Mutations in an antibody Fv against a yeast Myb-like domain

The target was the Myb-like domain of the negative RAS protein regulator protein from Saccharomyces cerevisiae.

Target sequence: SARQIRKKWKEPEDIAFITTIMNNSQLLTFVEYFKPMKNFWKKISKILFQQYGYERNSRQCHDRFKVLY

Starting Fv, numbered sequentially along each chain: VH: EVQLVQSGAEVKKPGESLKISCKGSGYNFTDAIHGWVRQMPGKGLEWMGLIIPDEDFIEYSPSFQGQVTISADKSITTAYLQWSSLKASDTAMYYCARTEMNNSLSYASWGQGTLVTVSS VL: DIVMTQTPLSSPVTLGQPASISCRSSQSLVDFFGIISLSWLQQRPGQPPRLLIYEASNRFSGVPDRFSGSGAGTDFTLKISRVEAEDVGVYYCMQSRRPPFTFGGGTKVEIK

The predicted pose of the binder on its target:
Amino acid sequence: SARQIRKKWKEPEDIAFITTIMNNSQLLTFVEYFKPMKNFWKKISKILFQQYGYERNSRQCHDRFKVLY
Amino acid sequence: EVQLVQSGAEVKKPGESLKISCKGSGYNFTDAIHGWVRQMPGKGLEWMGLIIPDEDFIEYSPSFQGQVTISADKSITTAYLQWSSLKASDTAMYYCARTEMNNSLSYASWGQGTLVTVSS
Amino acid sequence: DIVMTQTPLSSPVTLGQPASISCRSSQSLVDFFGIISLSWLQQRPGQPPRLLIYEASNRFSGVPDRFSGSGAGTDFTLKISRVEAEDVGVYYCMQSRRPPFTFGGGTKVEIK
Repeated sequence: SARQIRKKWKEPEDIAFITTIMNNSQLLTFVEYFKPMKNFWKKISKILFQQYGYERNSRQCHDRFKVLY
Repeated sequence: EVQLVQSGAEVKKPGESLKISCKGSGYNFTDAIHGWVRQMPGKGLEWMGLIIPDEDFIEYSPSFQGQVTISADKSITTAYLQWSSLKASDTAMYYCARTEMNNSLSYASWGQGTLVTVSS
Repeated sequence: DIVMTQTPLSSPVTLGQPASISCRSSQSLVDFFGIISLSWLQQRPGQPPRLLIYEASNRFSGVPDRFSGSGAGTDFTLKISRVEAEDVGVYYCMQSRRPPFTFGGGTKVEIK
């Protein structure tokens, strides 16, 4: 069966994403060790959509951080 | 007004169990990070661990892993520190502290402390 | 673990004179975004600790401007420009860059 094609992260979206994390970084020490911070990533996902209009769920946000870190 | 009110002083014997509490008010308890800090008589501060109630996450200092249990009850905005079997070396002042500072993890509010005395 | 080394152990100071407290970390306290995870705490006799400085140099609300923090990377300083009687106590640096969070050994400030 066909599966949804992965949406690539473009530079403006990466900048918005990193800026959002920077402004909400109290848990950074745990996020950097890839600890499960489910509600943190839900918060980042929500802000990313509300402020910038990018649709990324919490898992996509967590996975992208692993790539960019 | 942010307040952290800890349970009262305890005098215990070795081998007894103990659960001390830290009740928070004046802030969103679930969003805050709560830590426990030990100060042995005449000594400095030692970080024991923390709990992030929103994430159901607990991190212990390796020095205290397996020695204490950190927990919280969100419905009564209370954090706990618990021993199953106290030792004389557990005699100390115990502080709870919380963060809610944007963009940093620092302990901005502190409880008054709970003195635990363990002697035979 | 990040070791925090604090000097001096004791700082007797004439009332109205400056005090300077040093803290050195065994690893950089700078995070991914360039924020320095270093705090200074004051513990007056018989009281719980009180936050003075966060992120190495930011004064916490209600802290007098005679307290200032500076430093980068691994070397940090807390300065009291003119020591007052209420400044007597023990001062601790604390790192929150990496668990386990760790404190310096403390510096006792007292009036001579």

Binding was never measured, so every structure and outcome here is a computed prediction.

1. The first candidate put VL S96Q into the starting template, replacing a CDR-L3 serine that only grazed target T29. No real change in binding was predicted. Glutamine made the same marginal contact, suggesting that its extra length found little to engage, and the template stayed as it was.

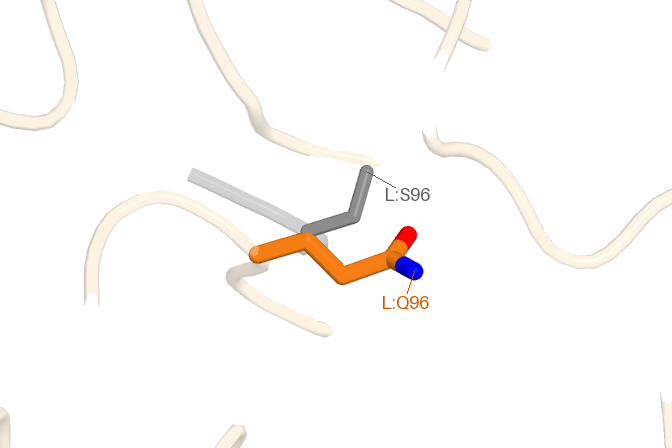
VL S96Q, with the old side chain gray and the new one orange; target residues, blue in these close-ups, are here too distant to be drawn. These views use one predicted model apiece and draw its polar contacts as dashes; a bond that most other predictions lack is treated as absent in the text.

2. VH N103M + VL I35K replaced an asparagine that brushed target S25 and Q26 and an isoleucine that brushed S25. The pair's predicted affinity slightly exceeded the template's, and this became the new template. Neither new residue held a steady target contact. Elsewhere, VH M101 settled against target N24 and Q26 and VH E55 against L27, so the benefit may have been indirect.

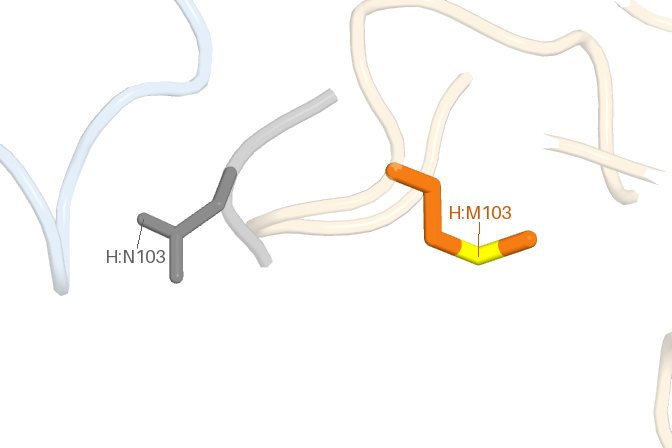
VH N103M, with the old binder overlaid on the new pose and no target residue near enough to draw.

3. VL F32I + VL R98K changed a phenylalanine lying against target E32, F65 and Y69 and an arginine resting on target Y33. With both installed, the Fv was predicted to be a roughly equivalent binder, and neither was kept. Isoleucine retained those neighbours and added target L28, but lost a backbone hydrogen bond to E32. Lysine still met Y33, so similar packing may explain the tie.

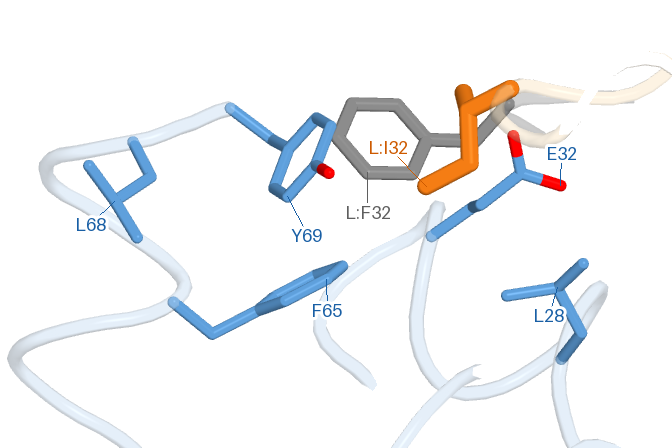
VL F32I with target L28, E32, F65, L68 and Y69.

4. VH E55T + VH M101Y + VL R97Q altered three loops. VH E55 had hydrogen-bonded to the backbone of target K38, N39 and F40, VH M101 had touched target N24 and Q26, and VL R97 had formed a salt bridge with target E32. The predicted change in binding was a large decrease, and the template stood. The Fv could not be placed reliably. Removing two charged anchors was a plausible cause, but no single mutation could be blamed.

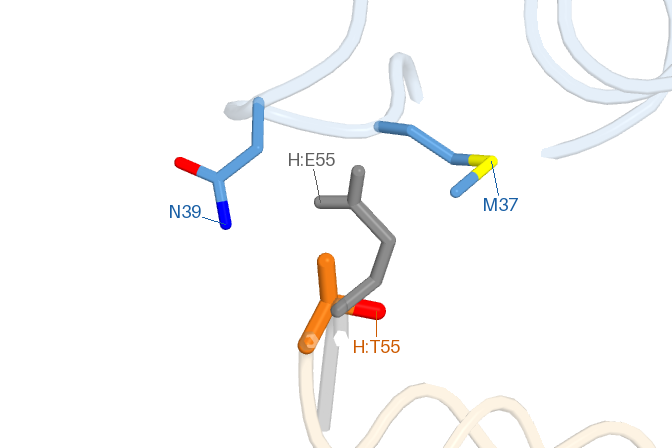
VH E55T with target M37 and N39, the old binder overlaid on the new pose.

5. VH D31L + VH D54T replaced aspartates that made backbone hydrogen bonds to target Q26 and N39, respectively. Predicted affinity trailed the template's by a wide margin, and the pair was dropped. There was no trustworthy pose to explain why. Aspartate often stabilizes turns, so altered loop shapes were one possibility.

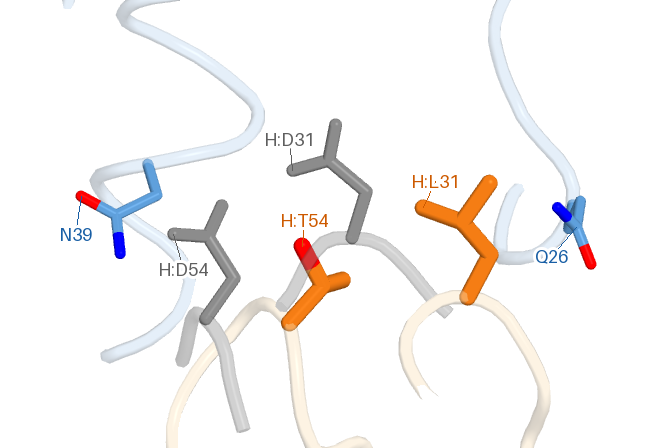
VH D54T + VH D31L with target Q26 and N39.

6. VH D31S + VH E59D changed the aspartate bonded to target Q26 and a glutamate in light contact with target F30 and K35. With these installed, the Fv was predicted to be an inferior binder and was set aside. Serine kept the backbone bond, while the shorter aspartate no longer reached K35. VH M101 also lost its contacts with target N24 and Q26. Either mutation could have been responsible.

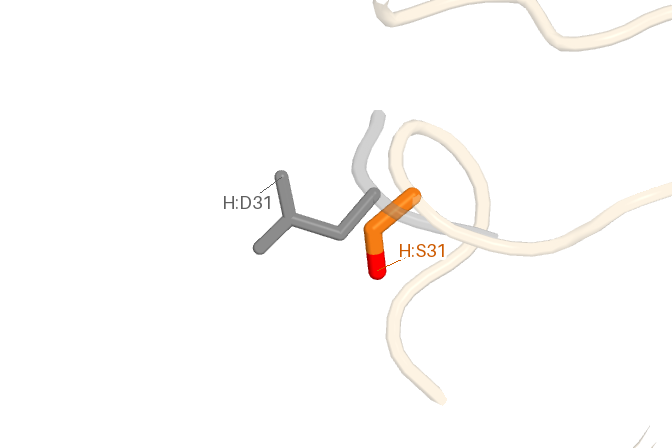
VH D31S, with no target residue near enough to draw.

7. VH N102G removed a CDR-H3 side chain that hydrogen-bonded to target N23 and S25. The computed change in binding was negligible, and the template was retained. Glycine made no lasting contact, but VH F57 and VH E59 picked up target F34 and VH L105 reached F30, which perhaps offset the loss.

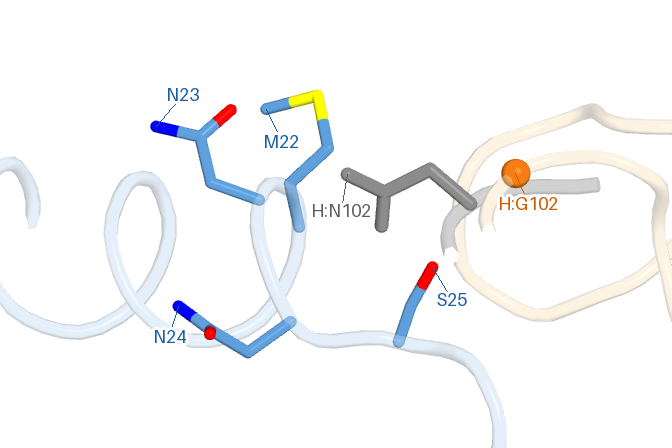
VH N102G with target M22, N23, N24 and S25.

8. VH F57L replaced a CDR-H2 ring that lay against target F30, K35 and M37. Its predicted affinity about equalled the template's, and it was not carried forward. Leucine kept only K35. A salt bridge gained between VH E59 and that lysine may have helped compensate for the smaller side chain.

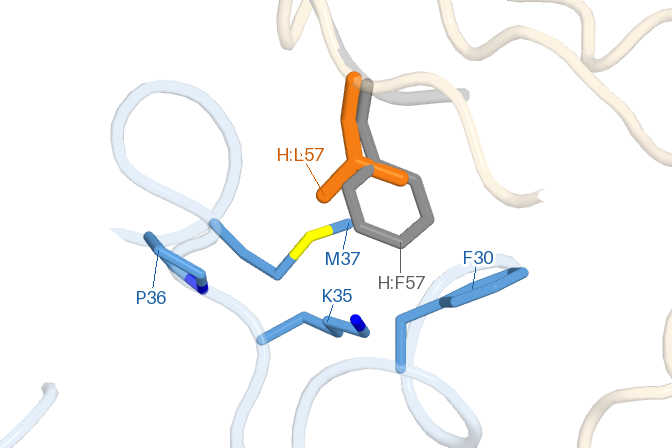
VH F57L with target F30, K35, P36 and M37.

9. VH E55M + VH M101Y + VL R97Y replaced the glutamate bonded to the target's K38–F40 backbone, the methionine beside target N24 and Q26, and the arginine paired with target E32. With all three installed, the Fv was predicted to be a far inferior binder and was discarded. No dependable pose emerged. As in candidate 4, both charges were gone, but the shared VH M101Y was also a suspect.

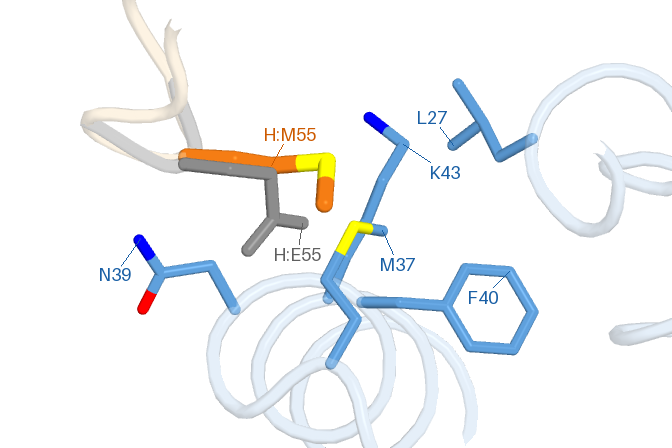
VH E55M with target L27, M37, N39, F40 and K43, the old binder overlaid on the new pose.

10. VH L50V + VH I52M + VH M101S changed a leucine touching target F30, an isoleucine touching target L27, F30 and M37, and the methionine beside target N24 and Q26. A large decrease in binding was predicted, leaving the template in place. The pose was too uncertain to assign contacts. A poorer fit to the hydrophobic patch was plausible, as was a cost from losing VH M101.

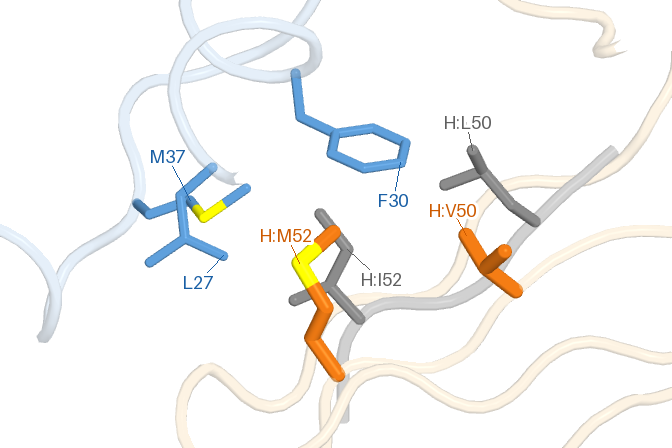
VH I52M + VH L50V with target L27, F30 and M37.

11. VL R97E reversed the charge of the CDR-L3 residue that formed a salt bridge with target E32 and a backbone hydrogen bond to T29. Its predicted affinity fell short of the template's, so arginine stayed. Glutamate hydrogen-bonded to target Y33 but sat close to E32. Trading attraction for repulsion was the likely cost.

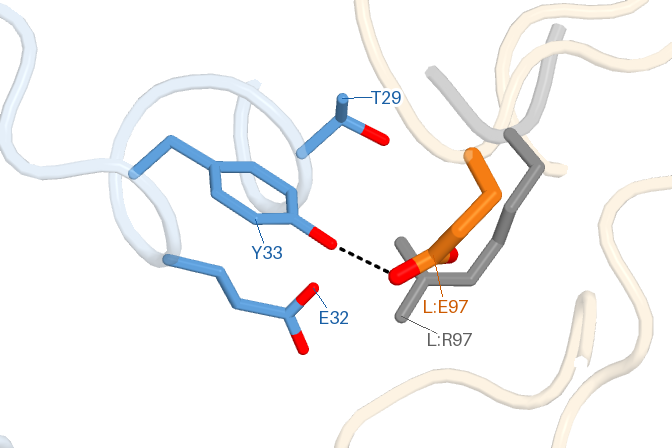
VL R97E with target T29, E32 and Y33.

12. VH E55W replaced the glutamate that touched target L27, M37 and N39 and bonded to the K38–F40 backbone. With tryptophan installed, the Fv was modelled as a weaker binder and was not kept. The ring contacted target L27, M37, N39 and F40, but the hydrogen bonds vanished. A carboxylate can accept bonds from several backbone NH groups, and bulk apparently could not substitute for that.

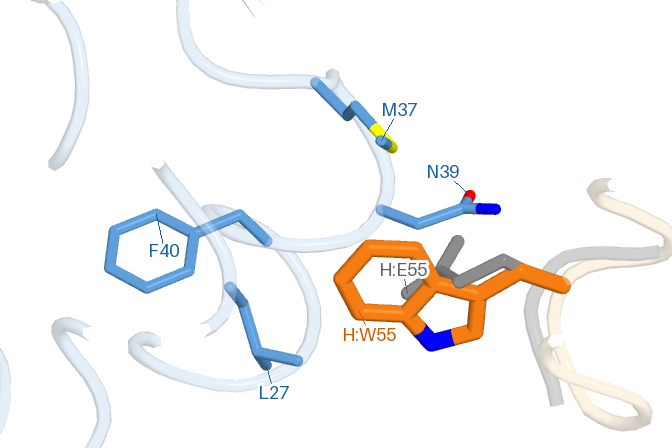
VH E55W with target L27, M37, N39 and F40, the old binder overlaid on the new pose.

13. VH A32H + VH L105P + VL R98K changed an alanine grazing target Q26, a leucine against target Q26 and T29, and the arginine on target Y33. The predicted change in binding was an increase, and this became the template. Histidine still only grazed Q26, proline kept Q26 alone, and lysine kept Y33. VH I33 and VH M101 gained backbone hydrogen bonds to Q26. Proline may have stiffened CDR-H3 in a useful shape, though its effect was not isolated.

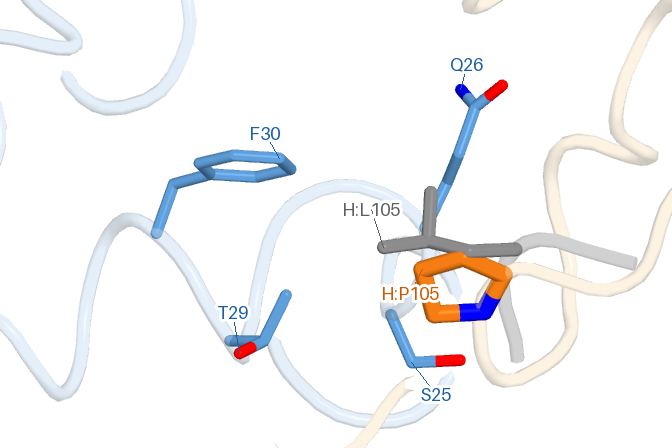
VH L105P with target S25, Q26, T29 and F30.

14. VH I33V + VH T99S + VH Y107F trimmed two residues hydrogen-bonded to target Q26 and a tyrosine with no persistent target contact. Predicted affinity roughly matched that of the template, which was retained. Valine lost the isoleucine's contact with target L27, and phenylalanine remained uninvolved. Both bonds to Q26 survived, probably explaining the tolerance.

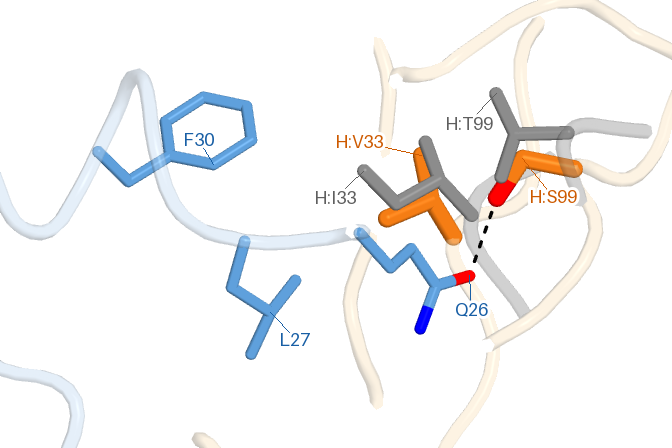
VH I33V + VH T99S with target Q26, L27 and F30.

15. VH F57Y added a hydroxyl to the ring lying against target F30, K35 and M37. With it installed, the Fv was predicted to be a superior binder and became the template. Tyrosine kept those contacts and also reached target P36. Since leucine had been tolerated in an earlier template, a ring seemed optional here, with tyrosine's wider coverage of the loop a likely bonus.

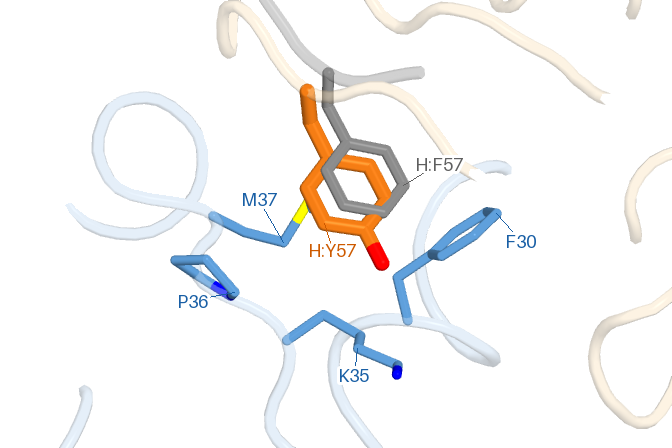
VH F57Y with target F30, K35, P36 and M37.

16. VH I52Y replaced the isoleucine touching target L27, F30 and M37. Its predicted affinity slightly exceeded the template's, and it was kept. Tyrosine held L27 and M37 but gave up F30, so its own contacts did not explain the gain. A small shift may have helped, as VH E55 now rested against target K38 and VH M101 gained a backbone-to-backbone bond with target S25.

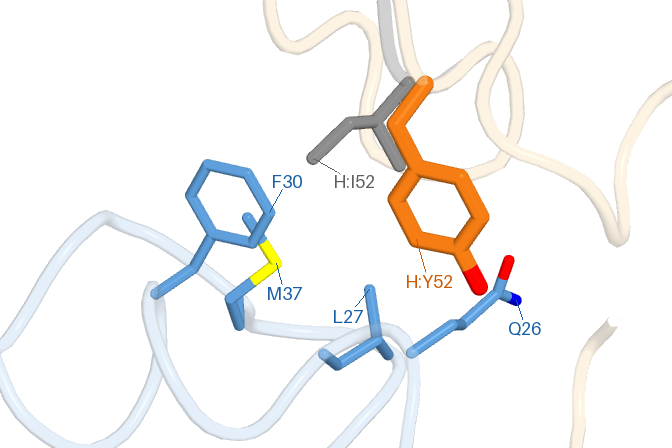
VH I52Y with target Q26, L27, F30 and M37.

Candidate 16 ranked best overall, carrying VH A32H + I52Y + F57Y + N103M + L105P and VL I35K + R98K. It was predicted to bind far better than the start, with moderate confidence in the modelled interface.

Final Fv: VH: EVQLVQSGAEVKKPGESLKISCKGSGYNFTDHIHGWVRQMPGKGLEWMGLIYPDEDYIEYSPSFQGQVTISADKSITTAYLQWSSLKASDTAMYYCARTEMNMSPSYASWGQGTLVTVSS VL: DIVMTQTPLSSPVTLGQPASISCRSSQSLVDFFGKISLSWLQQRPGQPPRLLIYEASNRFSGVPDRFSGSGAGTDFTLKISRVEAEDVGVYYCMQSRKPPFTFGGGTKVEIK

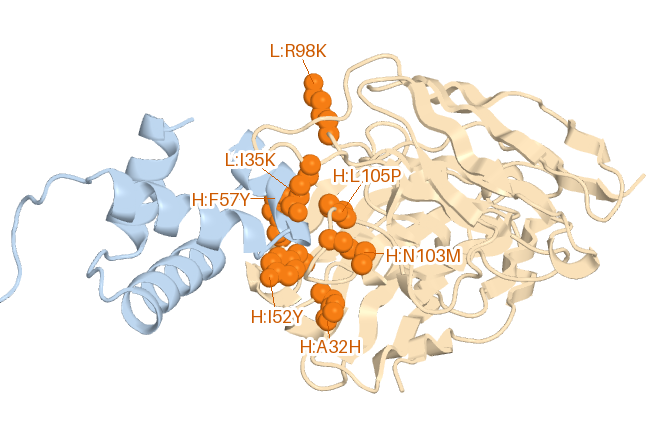
The final complex, with the target pale blue, the binder pale orange and side chains that differ from the start as orange spheres.

For this target, the predictions favored two charged anchors: a glutamate at VH 55 to accept hydrogen bonds from the target's K38–F40 backbone, and an arginine at VL 97 opposite target E32. They also favored covering target L27, F30 and the K35–M37 loop with leucine at VH 50 and tyrosines at VH 52 and VH 57, the last giving the clearest single-mutation gain. In the best model, CDR-H1 and CDR-H3 held target Q26 largely through backbone hydrogen bonds, so loop shape probably mattered there. The rings of VL F32 and VL F33 covered another hydrophobic surface, including target I21, M22, L28 and F65.

The predictions disfavored an acid at VL 97 and trading the hydrogen bonds of VH 55 for bulk. They also suggested caution at VH D31, L50, D54, E59 and M101, although those positions were only changed in combinations, so their individual importance remained unresolved.